A binder at this site on a viral peptidyl-tRNA hydrolase faces two kinds of chemistry. The target's strands offer nonpolar and aromatic side chains, while the neighbouring helices and loops carry charges and backbone polar groups that are costly to bury without a partner. The starting design, a 75-residue minibinder, meets this mixed surface with two helices. Nothing here is measured: all structures and all effects on binding are computed predictions.

Target sequence: MGERTLPERTGTTKEELERMASQIKSNPEEIIGKAYILLRKDLEMPEGKLAAQAGHAMDLLWDYMRTDASDEEIEEFDKWHDSGRRKIILRLKDESDMIKINNKLIEEGFKPHLIYDYGINFFDGLTFTGLVLLSTKEVKTLKRVRVY

Starting binder: MSEKERYRELQRLAQKYAQAAYAIYKELKDSNDGDPDAYAELKQRLDELRKAMQEALEYLYEAYYEEREERRRRQ

Computed backbone of the complex, before any changes:
């Protein structure tokens, strides 16, 4: 059995691998910002209903960006959107906790959006299920809020 | 009312509820130590506020919601 050789025409060369690695390093994807989705744990939503709330949260953010967002907020949204659209799901203990955190976020200078659900099949009527906000800055109010 | 106007009104109403409810929750916290009648009255005010807000939101969404349900039934 002679030496194994790689056909030049069918293999990735060392130079090609090094070029690909260099391209990745010179253009690293930077994650900018987070969409914070806070959902009430006390509602004990089934998995499908819980997942739907994250969808509602994104609908609310998108609608705000299309209607009332300032140019600066749209630029912040674009940076987040173009850098991976990172989302983090945090938990709220109950309605009182949701309202407290909402108002503390406003005092800190943010614009949270309350998430509501029409209550087909699971809720008895219209229910506030959480809140959502987008930020490229540190959100001190949320620093010690647990993940869901 | 346009879809954009409805969305703006829903968020404005929801934030008004949150601000009013926050004031009531603070009063409940500050006054809970000895007067069960005052506590019960504050709880009732919160429930009335929640109900009023829910009725207003359902009114804003009623026609849209029924129209979507009719479309699903026809498919």
């Amino acid at each position: 059995m002679g030496e194994r050789t790689l056909p030049e025409r069918t293999g990735t060369t060392k130079e090609e691998l090094e070029r690909m690695a260099s391209q990745i390093k010179s253009n690293p994807e930077e994650i900018i910002g987070k969409a914070y989705i806070l959902l009430r744990k006390d509602l004990e939503m089934p998995e499908g209903k819980l997942a739907a709330q994250a969808g509602h949260a994104m609908d609310l953010l998108w609608d705000y960006m299309r209607t009332d967002a300032s140019d600066e907020e749209i630029e912040e949204f674009d940076k987040w959107h173009d850098s991976g659209r990172r989302k983090i799901i945090l938990r709220l203990k109950d309605e009182s906790d949701m309202i407290k955190i909402n108002n503390k976020l406003i005092e800190e200078g943010f614009k949270p959006h309350l998430i509501y659900d029409y209550g087909i099949n699971f809720f008895d009527g219209l229910t506030f299920t959480g809140l959502v906000l987008l930020s490229t800055k540190e959100v001190k109010t949320l620093k010690r809020v647990r993940v869901y | 009312m346009s879809e954009k106007e409805r969305y703006r009104e829903l968020q404005r109403l929801a934030q008004k509820y949150a601000q009013a409810a926050y004031a009531i929750y603070k009063e409940l916290k500050d006054s809970n130590d000895g007067d069960p009648d005052a506590y019960a009255e504050l709880k009732q005010r919160l429930d009335e506020l929640r109900k009023a807000m829910q009725e207003a939101l359902e009114y804003l969404y009623e026609a849209y919601y029924e129209e979507r349900e009719e479309r699903r039934r026809r498919q």

Each step alters the parent, meaning the best design up to that point.

## Step 1: Q11N

Binder Gln11, in helix 1, lies against target His113 and hydrogen-bonds to the backbone of target Leu114. Judged against the parent, Q11N confers no predicted change in binding. The shorter amide gives up both contacts but hydrogen-bonds to target Tyr116, which may compensate. Gln11 stays.

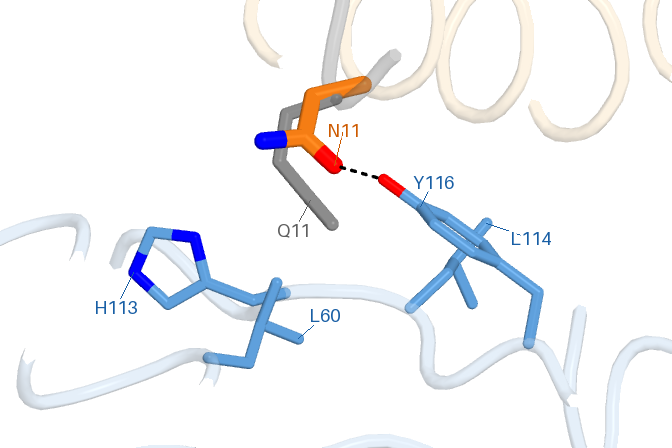
Q11N near target His113, Leu114 and Tyr116, with the old side chain gray, the new one orange and target residues blue. These views use one predicted model apiece and draw its polar contacts as dashes; the discussion ignores those that don't recur across predictions.

## Step 2: Q11T

The same glutamine, beside target His113 and Leu114, now becomes threonine. Carrying Q11T, the binder is predicted to bind worse than the parent. The variant cannot be placed reliably on the target. Threonine is short and branches next to the backbone, so it may both suit the helix poorly and miss the partners that either amide reaches. The edit is dropped.

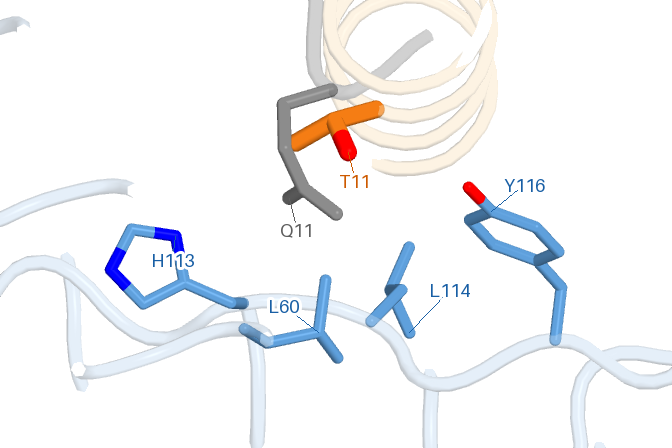
Q11T with target Leu60, His113, Leu114 and Tyr116.

## Step 3: Y25W

Binder Tyr25, further along helix 1, hydrogen-bonds to target Glu95 and rests on target Ser96 and Ile99. Predicted binding under Y25W is impaired, and the modelled placement becomes uncertain. Tryptophan is bulkier and lacks the phenolic hydroxyl, so it probably cannot cover the isoleucine and satisfy the carboxylate together. Tyr25 is retained.

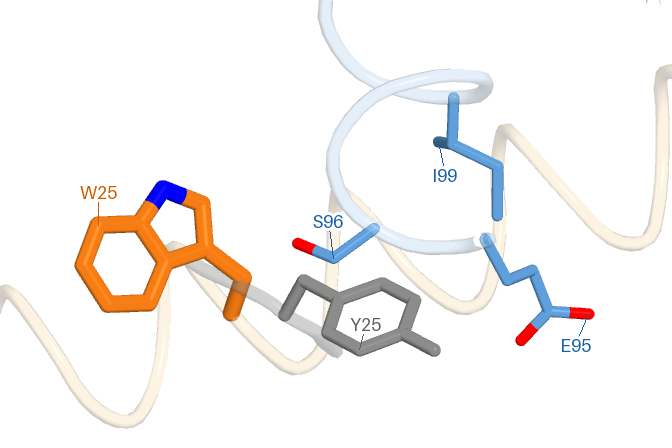
Y25W laid onto the parent's pose, with target Glu95, Ser96 and Ile99.

## Step 4: D47E

Binder Asp47, in helix 2, has no lasting contact with the target. With D47E, modelled binding holds steady. Glutamate keeps the charge and, despite its extra methylene, also finds no partner. The parent is unchanged.

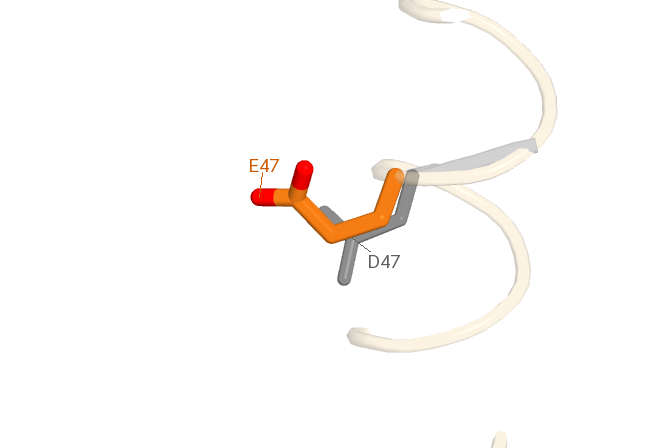
D47E, with no target residue near enough to draw.

## Step 5: L57V

Consider L57V, in helix 2, where the binder's leucine contacts target Leu126 and Phe128. Relative to the parent, predicted affinity is neither raised nor lowered. Valine still meets target Leu126 but no longer reaches the phenylalanine, suggesting some latitude in nonpolar size here. The edit is not adopted.

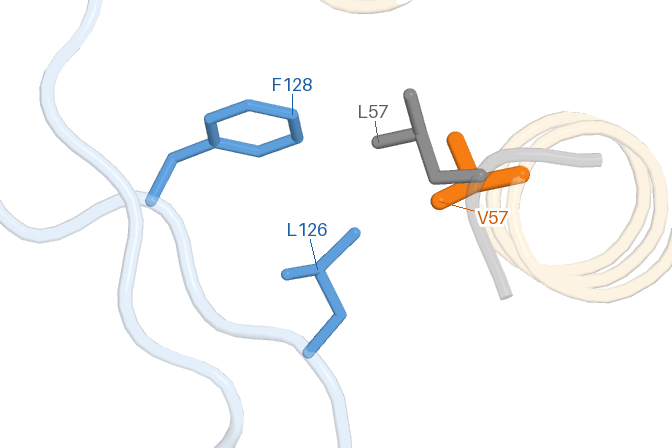
L57V beside target Leu126 and Phe128.

## Step 6: Q54I

Binder Gln54, also in helix 2, leans on Leu126 in a target loop. In silico, the affinity of the Q54I variant is on par with the parent's. Isoleucine only grazes that leucine, so its greater hydrophobicity apparently buries little useful surface. Gln54 remains.

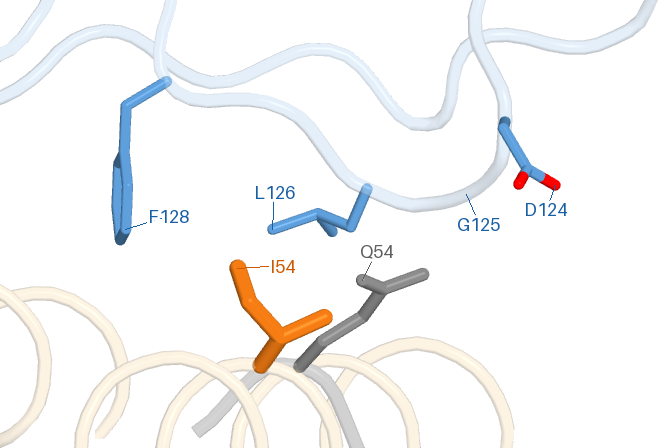
Q54I with target Asp124, Gly125, Leu126 and Phe128.

## Step 7: K29D

Binder Lys29, late in helix 1, makes no persistent target contact. Judged against the parent, K29D confers improved predicted binding. The aspartate forms a salt bridge with target Lys100. Reversing the charge plausibly turns a mild repulsion between lysines into an attraction at the rim of the site. This variant becomes the parent.

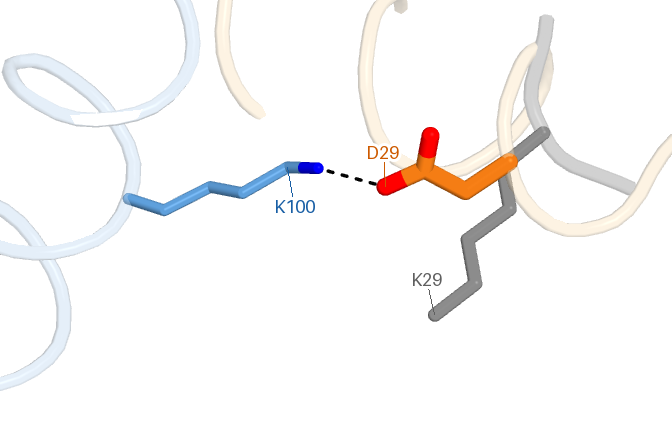
K29D and target Lys100.

## Step 8: Q15R

Binder Gln15, in helix 1, hydrogen-bonds to target Asn102 and the backbone of target Pro112. Carrying Q15R, the binder is expected to bind like the parent. Arginine keeps neither bond and settles on no other partner. These exposed bonds may be worth little more than bonds to water. The glutamine is kept.

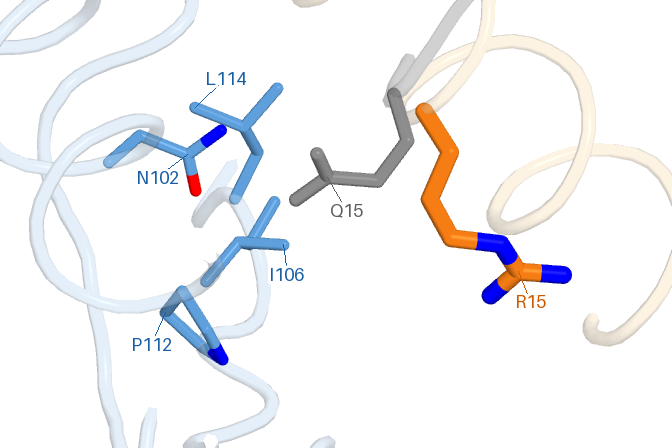
Q15R with target Asn102, Ile106, Pro112 and Leu114.

## Step 9: L10Y

Binder Leu10, in helix 1, touches Tyr116 on a target strand. Under L10Y, predicted binding is improved. The tyrosine contacts target Tyr116 and Phe128 and hydrogen-bonds to the backbone of target Leu114; binder Met53 also picks up contact with target Phe128. A ring tipped with a hydroxyl seems well matched to aromatic surface bordered by polar backbone. L10Y joins K29D in the parent.

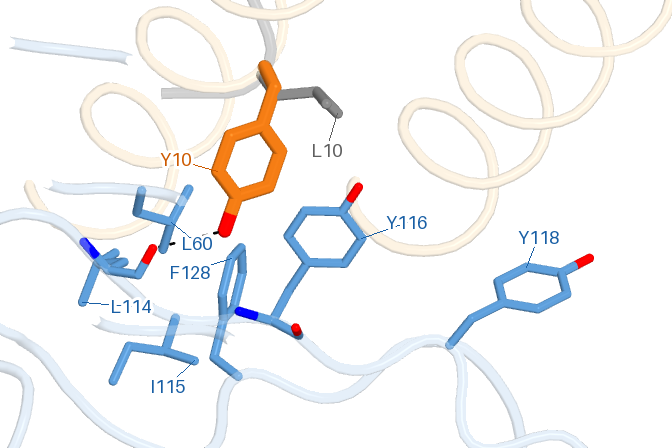
L10Y among target Leu60, Leu114, Ile115, Tyr116, Tyr118 and Phe128.

## Step 10: Y10I

Binder Tyr10, bonded to the target Leu114 backbone and touching target Tyr116 and Phe128, is exchanged for isoleucine. With Y10I, binding drops, per the model. Like the original leucine, isoleucine reaches only target Tyr116. Binder Gln11 takes up the backbone bond, but binder Arg8 loses its packing against target Asp68, and binder Tyr17 against target Phe128. Both aliphatic residues thus trail tyrosine, probably for want of its reach and hydroxyl. Tyr10 stays.

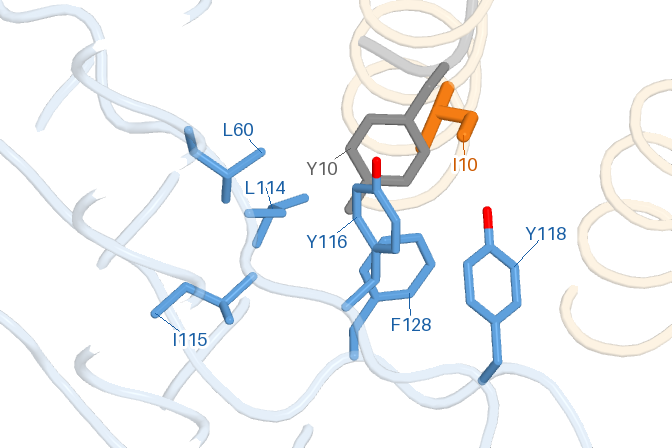
Y10I with target Leu114, Tyr116, Phe128 and their neighbours.

## Step 11: Y7M

Consider Y7M, early in helix 1, where the binder's tyrosine sits against Asp63 and Tyr64 of a target helix. Relative to the parent, computed affinity is lowered. Methionine keeps those neighbours and adds target Leu60, yet binder Gln15 loses its bond to the target Pro112 backbone and binder Tyr17 its packing with target Glu95. A rigid ring may seat the helix better than a flexible chain, though the contacts do not establish this. The edit is discarded.

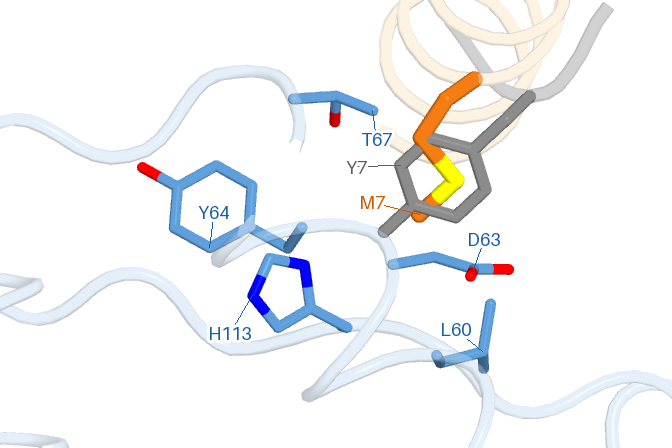
Y7M with target Leu60, Asp63, Tyr64, Thr67 and His113.

## Step 12: Q11N

In the present parent, binder Gln11 only brushes target Leu60 and His113. In silico, the Q11N variant's affinity again matches the parent's. Asparagine just skims target His113. Elsewhere, binder Glu3 gains a salt bridge to target Arg66 and binder Gln54 meets target Gly125, while the Gln15 and Tyr17 contacts lost in step 11 disappear here too. Their loss alone is therefore unlikely to explain that result. The parent stands.

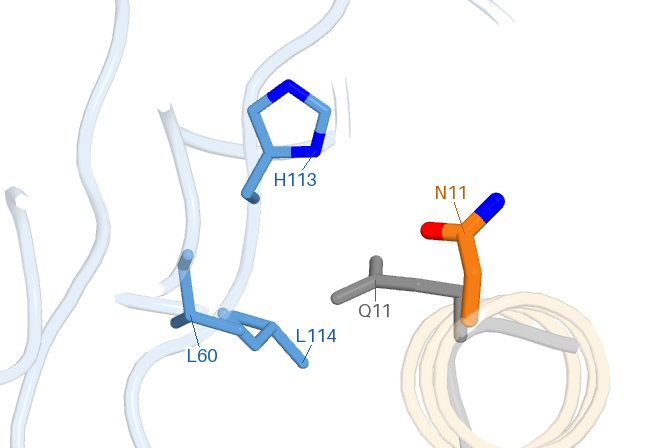
Q11N with target Leu60, His113 and Leu114.

## Step 13: E55K/L57M

Both edits fall in helix 2, where binder Glu55 has no regular partner on the target and binder Leu57 contacts target Leu126 and Phe128. Judged against the parent, E55K/L57M confers no change in modelled binding. Lys55 stays unengaged and Met57 keeps the leucine's partners, so little changes locally. Binder Gln11 recovers its starting contacts with target His113 and Leu114, without evident benefit. Neither edit is carried forward from this step.

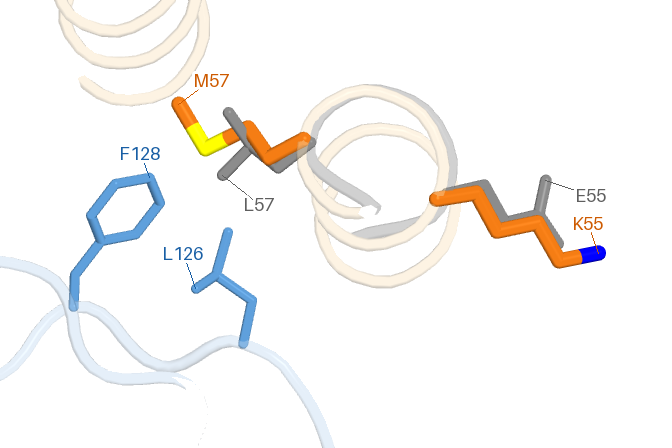
E55K/L57M, with target Leu126 and Phe128.

## Step 14: D37E

Binder Asp37, early in helix 2, does not engage the target consistently. Carrying D37E, the binder is predicted to bind as the parent does. The glutamate likewise stays clear of the interface, as expected for a conservative change so far from it. Asp37 is retained.

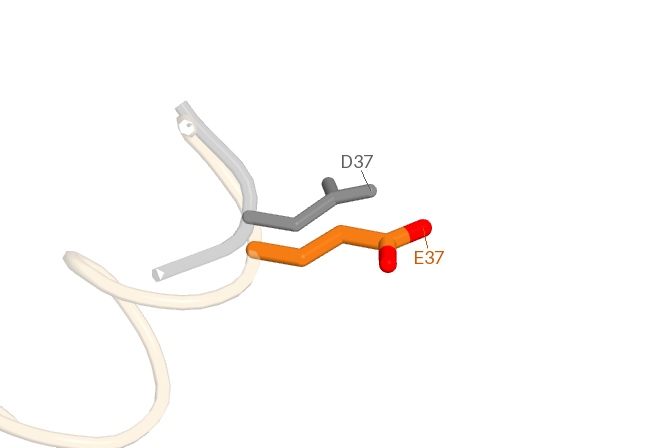
D37E, with no target residue within drawing range.

## Step 15: Q54M

In this parent, binder Gln54 hydrogen-bonds to the backbone of target Asp124. Predicted binding under Q54M is severely impaired, and no dependable binding geometry emerges. Methionine cannot replace that bond. However, nonpolar isoleucine is tolerated in step 6, on an earlier parent, so lost polarity is an incomplete explanation and the size of the drop is unaccounted for. The edit is rejected.

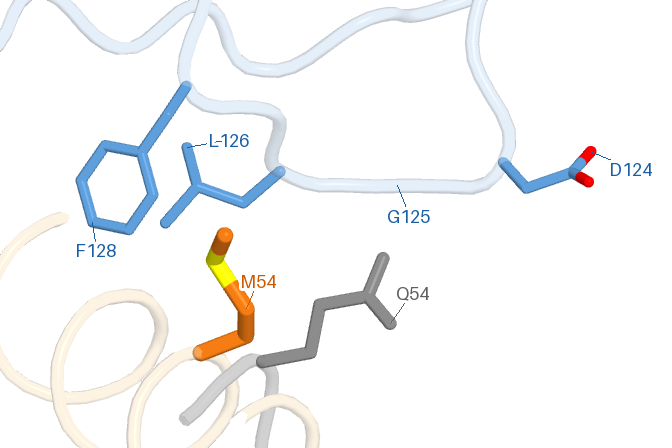
Q54M beside target Asp124, Gly125, Leu126 and Phe128.

## Step 16: Q11R/L57M

Binder Gln11 makes only glancing contact with target Leu60 and His113, and binder Leu57 lies against target Leu126 and Phe128. With Q11R/L57M, modelled binding rises. Arg11 runs along target Tyr64, hydrogen-bonds to target Thr67 and forms a salt bridge with target Asp68. Met57 touches target Tyr116 and Leu126, while binder Tyr17 loses packing with target Glu95 and Ile99.

Arginine's length and charge appear suited to this acidic helix, which the shorter residues tried at position 11 do not engage. L57M brings no gain alongside E55K, but neither of the present edits is tested alone, so the improvement belongs to the pair. Both enter the parent.

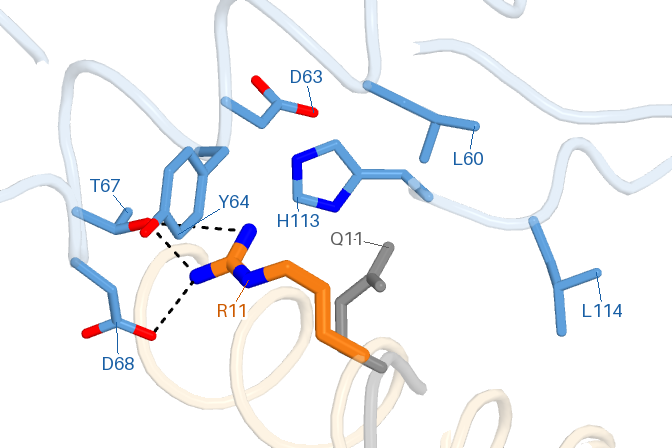
Q11R of the Q11R/L57M pair, with target Tyr64, Thr67, Asp68 and nearby residues.

## Step 17: R50L

Consider R50L, in helix 2, where the binder's arginine forms a salt bridge with target Glu95. Relative to the parent, predicted affinity is sharply lowered. The variant has no well-defined position on the target. Leucine presumably leaves the carboxylate without its countercharge and sets nonpolar surface near it instead. Arg50 stays.

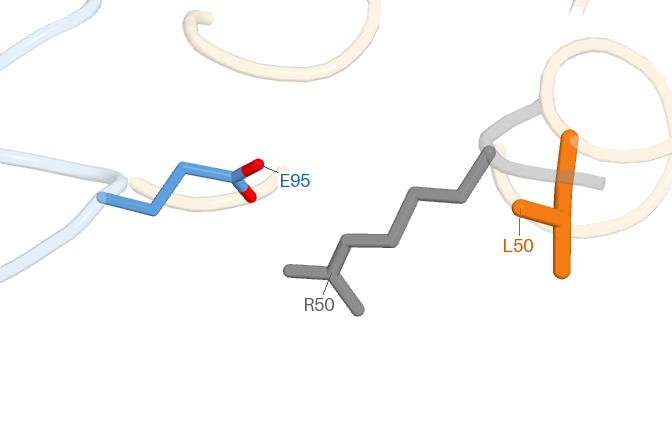
R50L superposed on the parent's pose, with target Glu95.

## Step 18: A21Y

Binder Ala21, in helix 1, fits against target Ile99. In silico, the A21Y variant's affinity declines steeply relative to the parent, and its arrangement on the target is unresolved. Where a methyl group already meets the target, a tyrosine ring probably forces the helices apart. The alanine is kept.

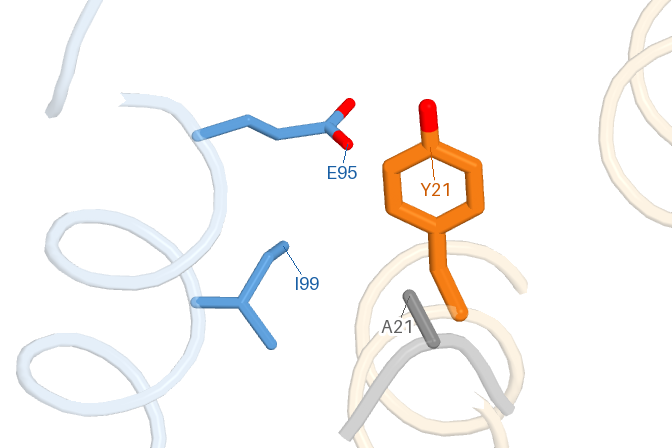
A21Y overlaid on the parent's pose, with target Glu95 and Ile99.

## Step 19: M53N

Binder Met53, in helix 2, rests against target Phe128. Judged against the parent, M53N confers improved binding in the model. Asparagine keeps that contact, and the gains appear elsewhere: binder Tyr17 again lies against target Glu95, binder Gln54 hydrogen-bonds to the target Leu126 backbone, and the backbone of binder Met57 bonds to target Tyr118. The smaller side chain may let helix 2 settle closer to the target loops. The edit is adopted.

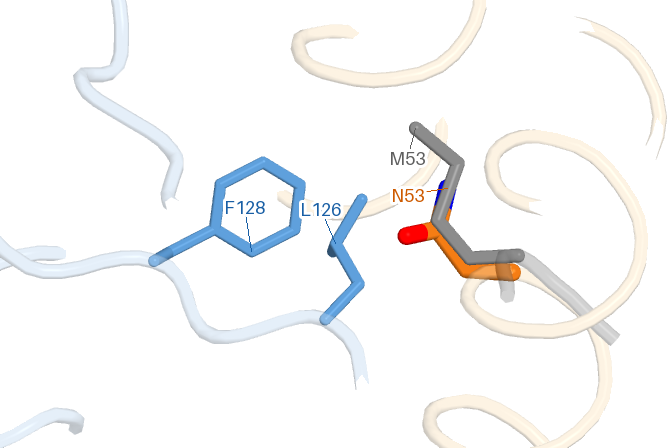
M53N with target Leu126 and Phe128.

## The resulting design

The best design overall carries L10Y/Q11R/K29D/M53N/L57M. It is predicted to bind far better than the starting design, and its interface is modelled with confidence.

Final binder: MSEKERYREYRRLAQKYAQAAYAIYKELDDSNDGDPDAYAELKQRLDELRKANQEAMEYLYEAYYEEREERRRRQ

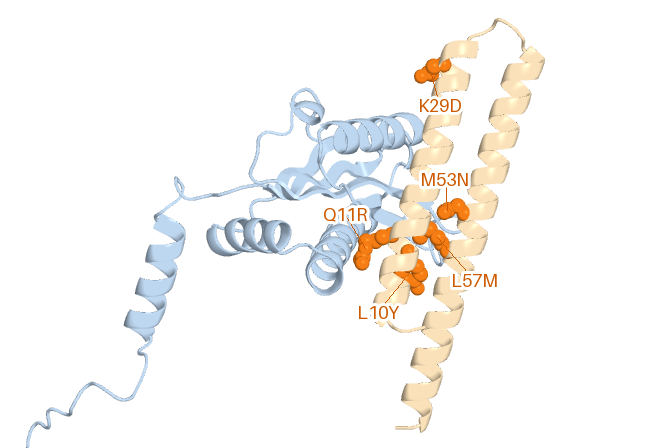
The final complex, with the target pale blue, the binder pale orange and side chains that differ from the start as orange spheres.

## What the predictions favor

At the centre, the predictions favor covering target Leu114, Tyr116, Leu126 and Phe128, which binder Tyr10, Ala14, Tyr17 and Met57 do between them. Position 10 prefers tyrosine to leucine or isoleucine, although its backbone hydrogen bond is not seen in the final model. Position 57 accepts several nonpolar side chains, and position 53 does better with a compact asparagine than with methionine.

Around that centre, they favor complementary charge: binder Arg50 for target Glu95, binder Asp29 for target Lys100, and binder Arg8 and Arg11 for target Asp68, with Arg11 supported only in combination with Met57. Tyrosine is preferred at binder position 7, against target Asp63, and at 25, where it serves both target Glu95 and Ile99. Position 21 appears to need a small residue, and glutamine at 54 can bond to the target's loop backbone.

The changes to avoid are bulk at binder position 21, loss of the charge at 50, methionine at 54 or 7, tryptophan at 25 and threonine at 11. Conservative edits away from the target, as at 37 and 47, offer no predicted gain.